Mutations in a minibinder against an AbrB/MazE/SpoVT family protein

The target is an AbrB/MazE/SpoVT family DNA-binding domain-containing protein from a Bacillota bacterium.

Target sequence: MKATGIVRRIDELGRVVVPKELRKQLRIDEGDAIEIFTEANGEIVLKKFSPLWGLREEAKGYVEALEQSTGCDALITDKDQVIAGSQGIKAMQEQEISSALKKVAVDRKSMVVQADQLEKEPYLEWPKDYAIRSLVIAPIISPTGDLLGTVLLASDHRQLGDFELKVAETAASFLSKQVGID

Starting binder sequence: MSERERRRREKRFLLALVQFLLRERRKFRREGDPELAEKTSENIADLIAIFGDDDLAPYVIREERRHERRERR

Co-folded model of the target and the binder:
Amino acid sequence: MKATGIVRRIDELGRVVVPKELRKQLRIDEGDAIEIFTEANGEIVLKKFSPLWGLREEAKGYVEALEQSTGCDALITDKDQVIAGSQGIKAMQEQEISSALKKVAVDRKSMVVQADQLEKEPYLEWPKDYAIRSLVIAPIISPTGDLLGTVLLASDHRQLGDFELKVAETAASFLSKQVGID
Amino acid sequence: MSERERRRREKRFLLALVQFLLRERRKFRREGDPELAEKTSENIADLIAIFGDDDLAPYVIREERRHERRERR
Repeated sequence: MKATGIVRRIDELGRVVVPKELRKQLRIDEGDAIEIFTEANGEIVLKKFSPLWGLREEAKGYVEALEQSTGCDALITDKDQVIAGSQGIKAMQEQEISSALKKVAVDRKSMVVQADQLEKEPYLEWPKDYAIRSLVIAPIISPTGDLLGTVLLASDHRQLGDFELKVAETAASFLSKQVGID
Repeated sequence: MSERERRRREKRFLLALVQFLLRERRKFRREGDPELAEKTSENIADLIAIFGDDDLAPYVIREERRHERRERR
């Protein structure tokens, strides 16, 4: 835990301001949901709310199934970080997503990206011995239209196409239904 | 890519995903979460509808029967 030097008072309505500089550092945007926790020691902890984090074990099952069926490496992210990665890229779990990947997700675009574009914009930090050649990105959109995260398929040895895109979109649709309890 | 090769890859993906979804539904039922189990059943049905696979529906039926026998033990 790092001291910020910032002190704020709770007002009579129970409100406390999260300073803009902290929101920028933590990538908290206007409209982001915040989950409130209490600790036994009397602390209040604020975390970005991630519905997909509650399905992290299911997401791990999805990336394993995607890897086995397609031969691609697979990842699932929420809005902020990688929450599941298939066998060869498990080390990428908890990596923060890039601004470029966040923009694709916010635009709600499914896309296939090939090596020449990936050299300019890799979307994530790949392991040193992983020369990303092709990437599929499919956003996970709730039934109410909210962005939840992304499904990614990646290869360091072949070009991905429409089949892998359809696969990623299917997995994204299934995950969105499992999150959409209401 | 040839149409035959695409269909083979599709079938492999569908079978793997069906097996995964059937295991997940059993897990949710065992854990007493019927809402997630029902949503998983909806995903299995949607998978068959999306891909329109003649072989997938019989496979799903066989796996469901195998699963039901295990639950009765």

All structures and binding effects here are computed estimates, plausible perhaps, but never measured.

1. A16I changes a first-helix residue of the starting binder, the initial reference, where Ala16 only grazes target Ala65 and Ser69. The mutant is predicted to bind much more tightly and becomes the reference. Ile16 rests against target Gln68 and Ser69, probably filling space that a methyl group leaves open.

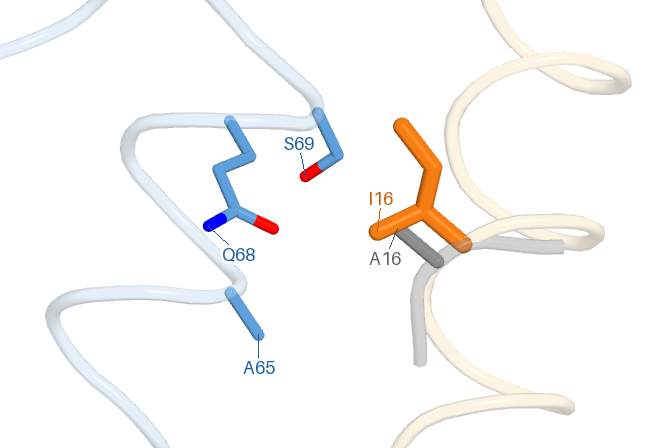
A16I, with the old side chain in gray, the new one in orange, and target Ala65, Gln68 and Ser69 in blue. Here and below, any dashes link polar atoms that lie close in one sampled model; some don't hold up in repeat predictions, and the text doesn't count them.

2. R12I/F20M replaces Arg12, hydrogen-bonded to the backbone of target Gln68, and Phe20, which covers target Gly61, Tyr62 and Ala65. The modelled interaction gets much weaker. No reliable binding arrangement emerges. A flat ring may suit the shallow surface around glycine and alanine better than methionine does, but neither mutation is tested alone.

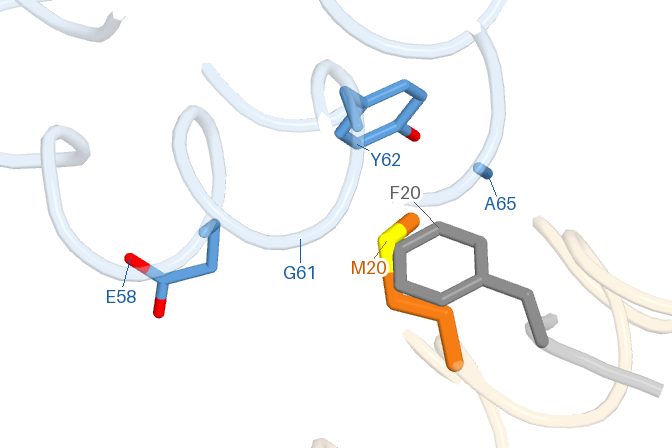
F20M beside target Glu58, Gly61, Tyr62 and Ala65.

3. L21S alters a first-helix leucine that touches target Phe174. This is computed to be strongly unfavorable, and the binder can no longer be placed with confidence. Small, polar serine presumably cannot replace leucine's hydrophobic contact with the ring.

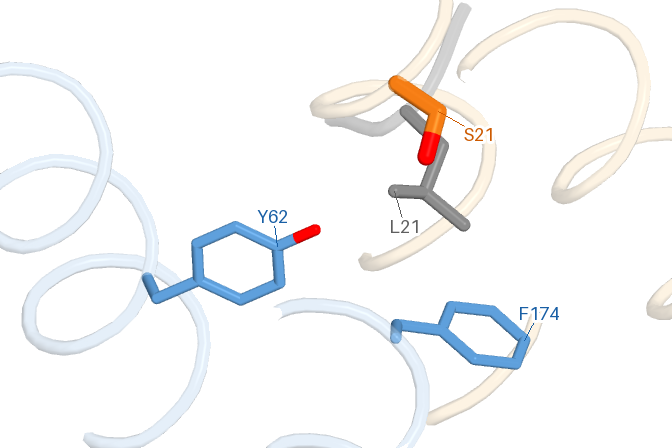
L21S near target Tyr62 and Phe174.

4. In R9H/F20Y, the original Arg9 touches target Phe163 and pairs with Glu164, close to the like-charged Arg158, while binder Phe20 lies over target Gly61, Tyr62 and Ala65. Much weaker binding is predicted. His9 keeps only the Phe163 contact; Tyr20 retains the ring contacts and hydrogen-bonds to the backbone of target Glu58. The lost salt bridge or the cost of burying a hydroxyl could be responsible.

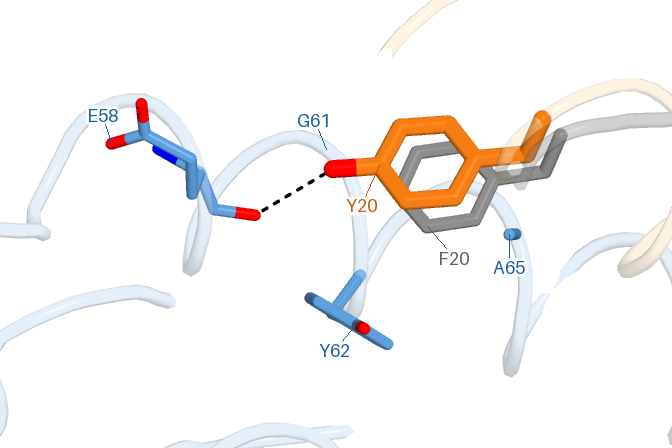
F20Y with target Glu58, Gly61, Tyr62 and Ala65.

5. M1D/D46A changes Met1, which brushes target Phe163, and second-helix Asp46, which forms a salt bridge with target Lys177. The modelled interaction gets weaker. Asp1 finds no lasting partner, and Ala46 touches target Phe174. Losing the charge pair is a likely cause, though Asp1 may contribute.

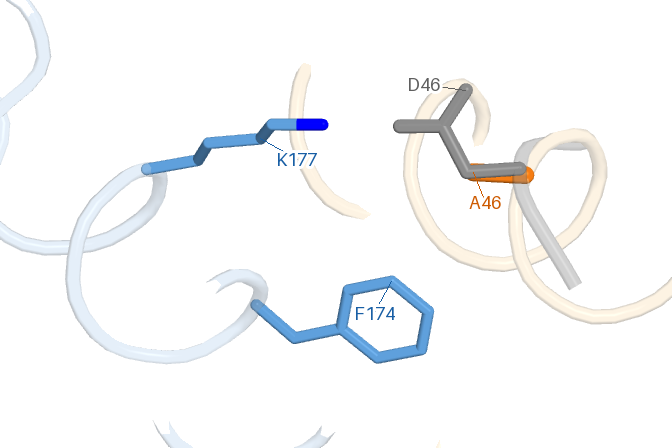
D46A next to target Phe174 and Lys177.

6. R12T/E24Y/K27N/F51Q spans both binder helices. Arg12 bonds to the backbone of target Gln68, Glu24 sits near target Glu58, Lys27 pairs with that same glutamate, and Phe51 leans on target Lys166. The combination is computed to be highly unfavorable. With no dependable complex to inspect, any relief of charge repulsion at position 24 cannot be separated from losses elsewhere.

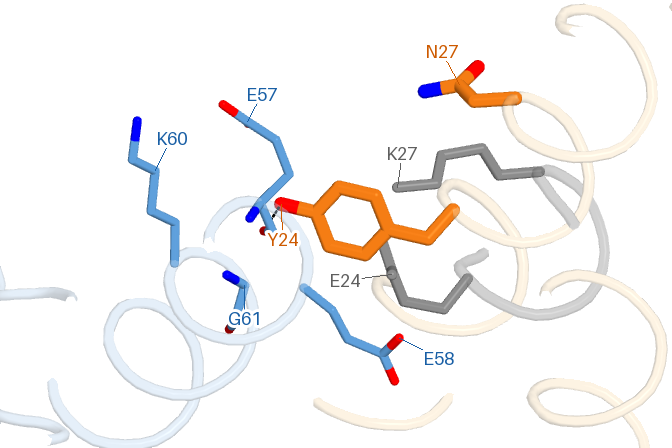
E24Y and K27N with target Glu57, Glu58, Lys60 and Gly61.

7. F51M swaps only the second-helix ring that meets target Lys166. The mutant is predicted to bind much more weakly. Met51 makes no persistent contact, and although binder Met1 and Phe13 gain contacts, Phe20, Leu21 and Leu36 lose theirs with target Ala65, Phe174 and Gln178, respectively. This suggests that Phe51 helps seat the whole binder.

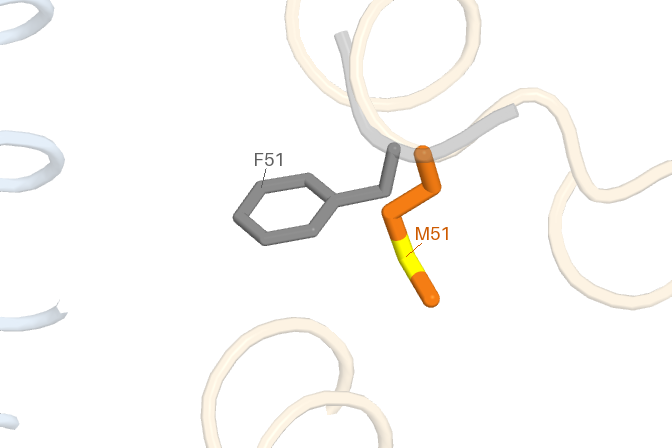
F51M, with the old binder laid onto the new pose and no target residue near enough to draw.

8. L21A/F51Y alters the binder residues touching target Phe174 and Lys166, respectively. The modelled interaction weakens sharply, leaving the binder's placement uncertain. Alanine, like serine, may be too short at position 21, but the added hydroxyl at 51 could also matter.

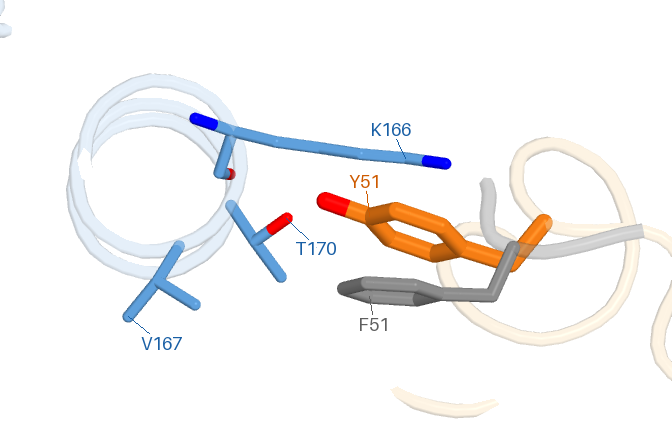
F51Y overlaid on the reference pose, near target Lys166, Val167 and Thr170.

9. R9L/R12A/L17E/L36P replaces Arg9, next to target Phe163 and Glu164; Arg12, bonded to target Gln68; and Leu17 and Leu36, against target Phe174 and Gln178, respectively. Predicted binding is far weaker, with no well-defined complex. A charge on a hydrophobic face and a proline in the second helix are both plausible causes.

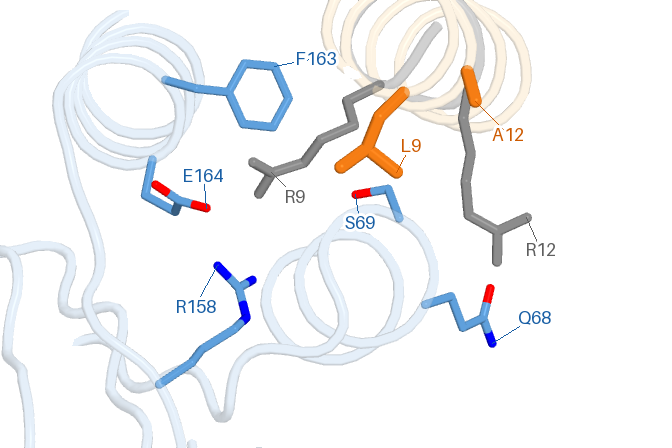
R9L and R12A overlaid on the reference pose, with target Gln68, Ser69, Arg158, Phe163 and Glu164.

10. E10L/F13Y/F28N/N43G changes Glu10, on target Phe163; Phe13, on target Ser69 and Val167; Phe28, on target Glu58; and Asn43, which touches target Phe174 and bonds to its backbone. The set is computed to be very unfavorable. No trustworthy contacts remain to explain why, though glycine may loosen the second helix.

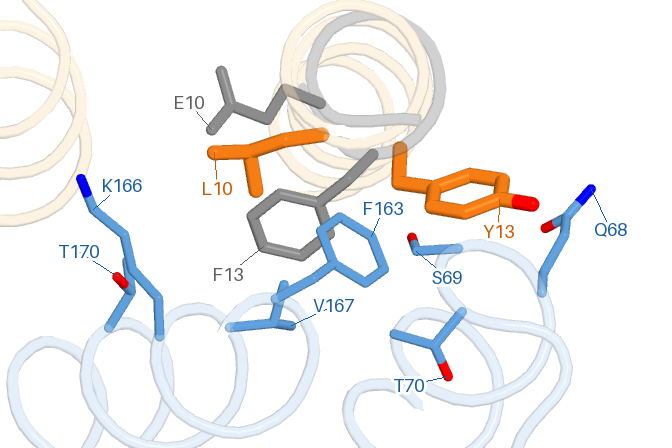
F13Y and E10L among target Ser69, Phe163, Lys166, Val167 and their neighbors.

11. D33R/E35L replaces Asp33 in the binder's loop and Glu35 early in its second helix, neither in consistent contact with the target. The modelled interaction gets stronger, and this mutant is now the reference. Arg33 forms salt bridges with target Glu58 and Asp182, Leu35 skims target Ile181 and Asp182, and binder Leu36 and Lys39 gain contact with Ile181. A more positive binder surface probably suits this acidic patch, although the mutations are not tested separately.

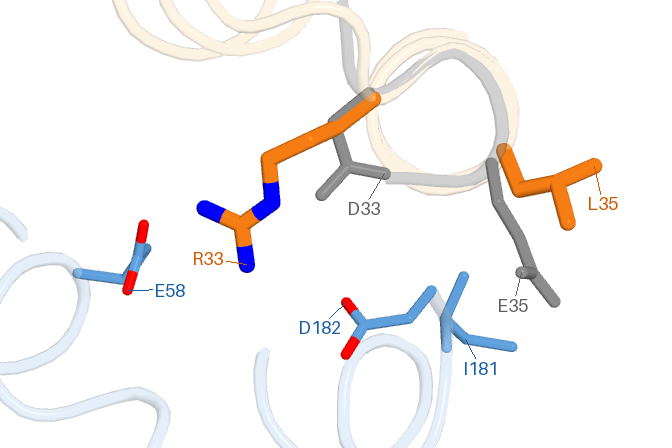
D33R and E35L with target Glu58, Ile181 and Asp182.

12. I50T changes a second-helix residue whose backbone hydrogen-bonds to target Lys166. Predicted binding is essentially unchanged, and the reference keeps Ile50. Thr50 lightly contacts target Lys166 and Thr170, while binder Glu10 gains a salt bridge to Lys166 that may offset any loss.

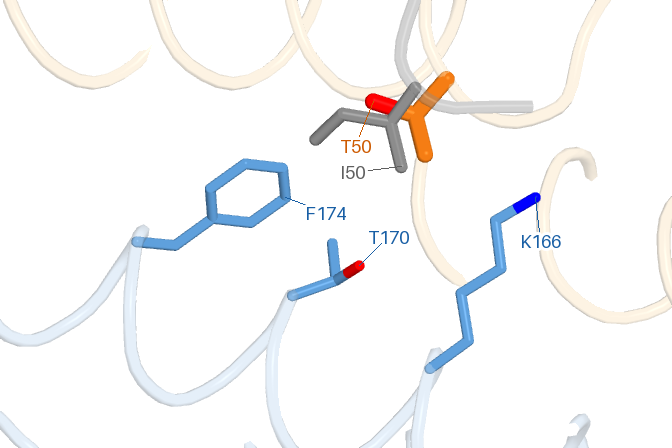
I50T near target Lys166, Thr170 and Phe174.

13. K27R/F28V/R33E/L36V surrounds the binder's loop. Lys27, Phe28 and Arg33 all meet target Glu58, Arg33 also pairs with target Asp182, and Leu36 touches target Gln178 and Ile181. The mutant is predicted to bind far more weakly. Arg27 preserves its salt bridge, but Val28 and Glu33 disengage and Val36 reaches only Ile181. Charge reversal beside the target's acids and reduced packing may both contribute.

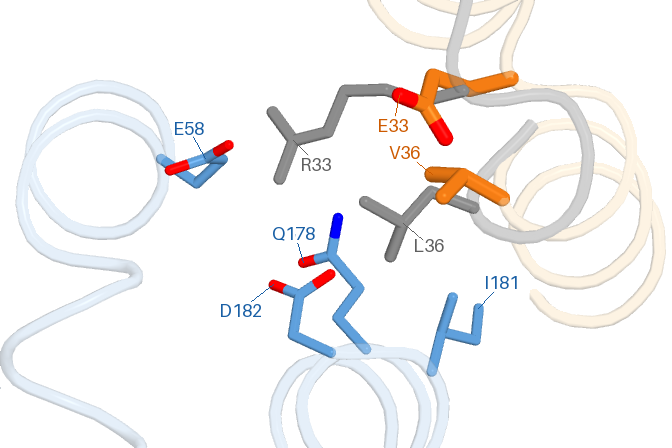
L36V and R33E with target Glu58, Gln178, Ile181 and Asp182.

14. R9W/F13A/L36S/N43S replaces Arg9, beside target Arg158, Phe163 and Glu164; Phe13, on target Ser69, Phe163 and Val167; Leu36, on target Gln178 and Ile181; and Asn43, bonded to the backbone of target Phe174. The combination is computed to be favorable and is carried forward as the reference. Trp9 lies against target Thr70, Arg158 and Phe163, and Ala13 still touches Ser69 and Phe163. Ser36 hydrogen-bonds to target Gln178 and Asp182 through both side chain and backbone, while Ser43 stays against Phe174. Tryptophan may use room freed by Ala13 while relieving charge repulsion, and the new hydrogen bonds may help, but no single mutation can be credited.

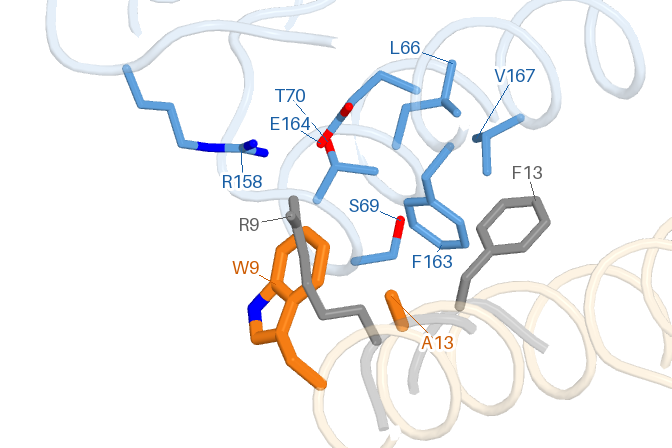
R9W and F13A amid target Ser69, Thr70, Arg158, Phe163, Val167 and nearby residues.

15. L17Y/F20A changes Leu17, now nestled among target Ala65, Leu66, Ser69 and Val167, and Phe20, over target Gly61, Tyr62 and Ala65. The modelled interaction becomes much weaker. Tyr17 hydrogen-bonds to target Tyr62 and touches Leu66 and Ser69, but Ala20 reaches only Ala65, and binder Leu21 and Phe28 lose target Phe174. The new ring apparently cannot stand in for the one removed, and may itself shift the helix.

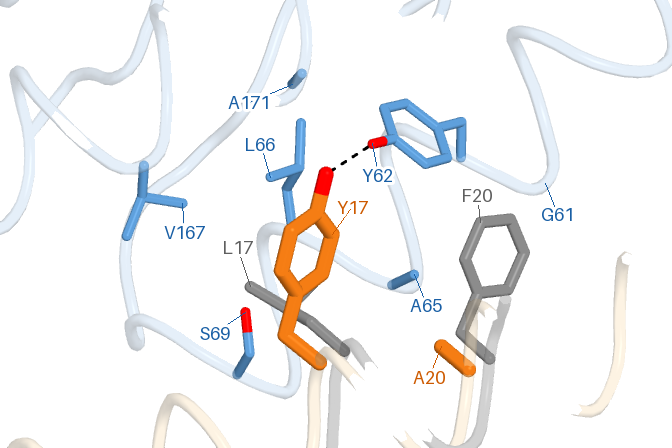
L17Y and F20A facing target Gly61, Tyr62, Ala65, Leu66, Ser69 and Val167.

16. E24A/K27Q/S43K/D46E alters Glu24 and Lys27, both now in marginal contact with target Glu58; Ser43, against target Phe174; and Asp46, paired with target Lys177. The result is computed to be strongly unfavorable, and no convincing complex forms. A long, charged Lys43 might crowd target Phe174 or repel Lys177, though this is conjecture.

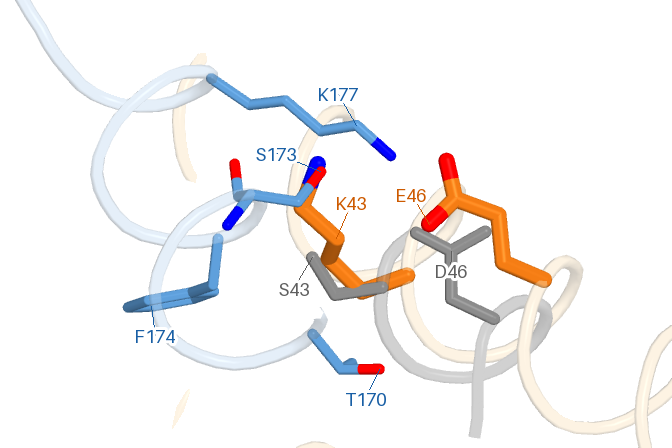
S43K and D46E overlaid on the reference pose, with target Thr170, Ser173, Phe174 and Lys177.

The best design is mutant 14, carrying R9W/F13A/A16I/D33R/E35L/L36S/N43S. Its interface is modelled with confidence, and it is predicted to bind much more tightly than the starting binder.

Final binder sequence: MSERERRRWEKRALLILVQFLLRERRKFRREGRPLSAEKTSESIADLIAIFGDDDLAPYVIREERRHERRERR

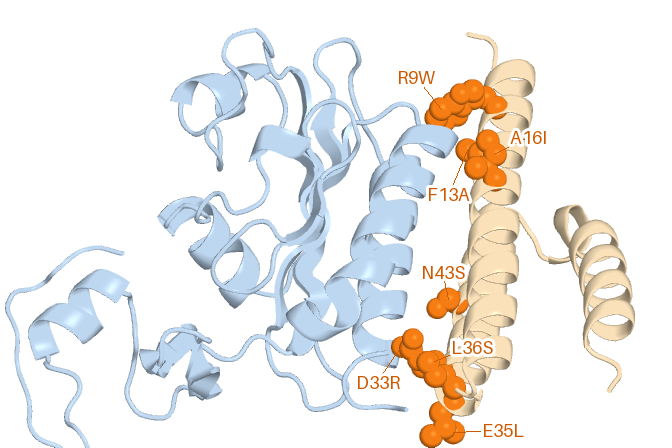
The final complex, with the target pale blue, the binder pale orange and side chains that differ from the start as orange spheres.

The predictions favor a hydrophobic face on the binder's first helix: Trp9 with a small Ala13 near target Phe163, Ile16 against target Gln68 and Ser69, Leu17 by target Leu66 and Val167, Phe20 over target Gly61 and Tyr62, and Leu21 and Phe28 on target Phe174. Single mutations directly support Ile16 and Leu21, as well as Phe51 in the second helix; the other preferences are inferred from combined changes.

Beyond that face, the predictions favor polar partners: Arg33 near target Glu58 and Asp182, accompanied by an uncharged Leu35; Ser36 bonding to target Gln178 and Asp182; and Asp46 opposite target Lys177. They disfavor serine at binder position 21 and methionine at 51. With less certainty, they also argue against replacing Phe20, placing an acid at 33, introducing charge at 17 or 43, and putting proline or glycine in the second helix.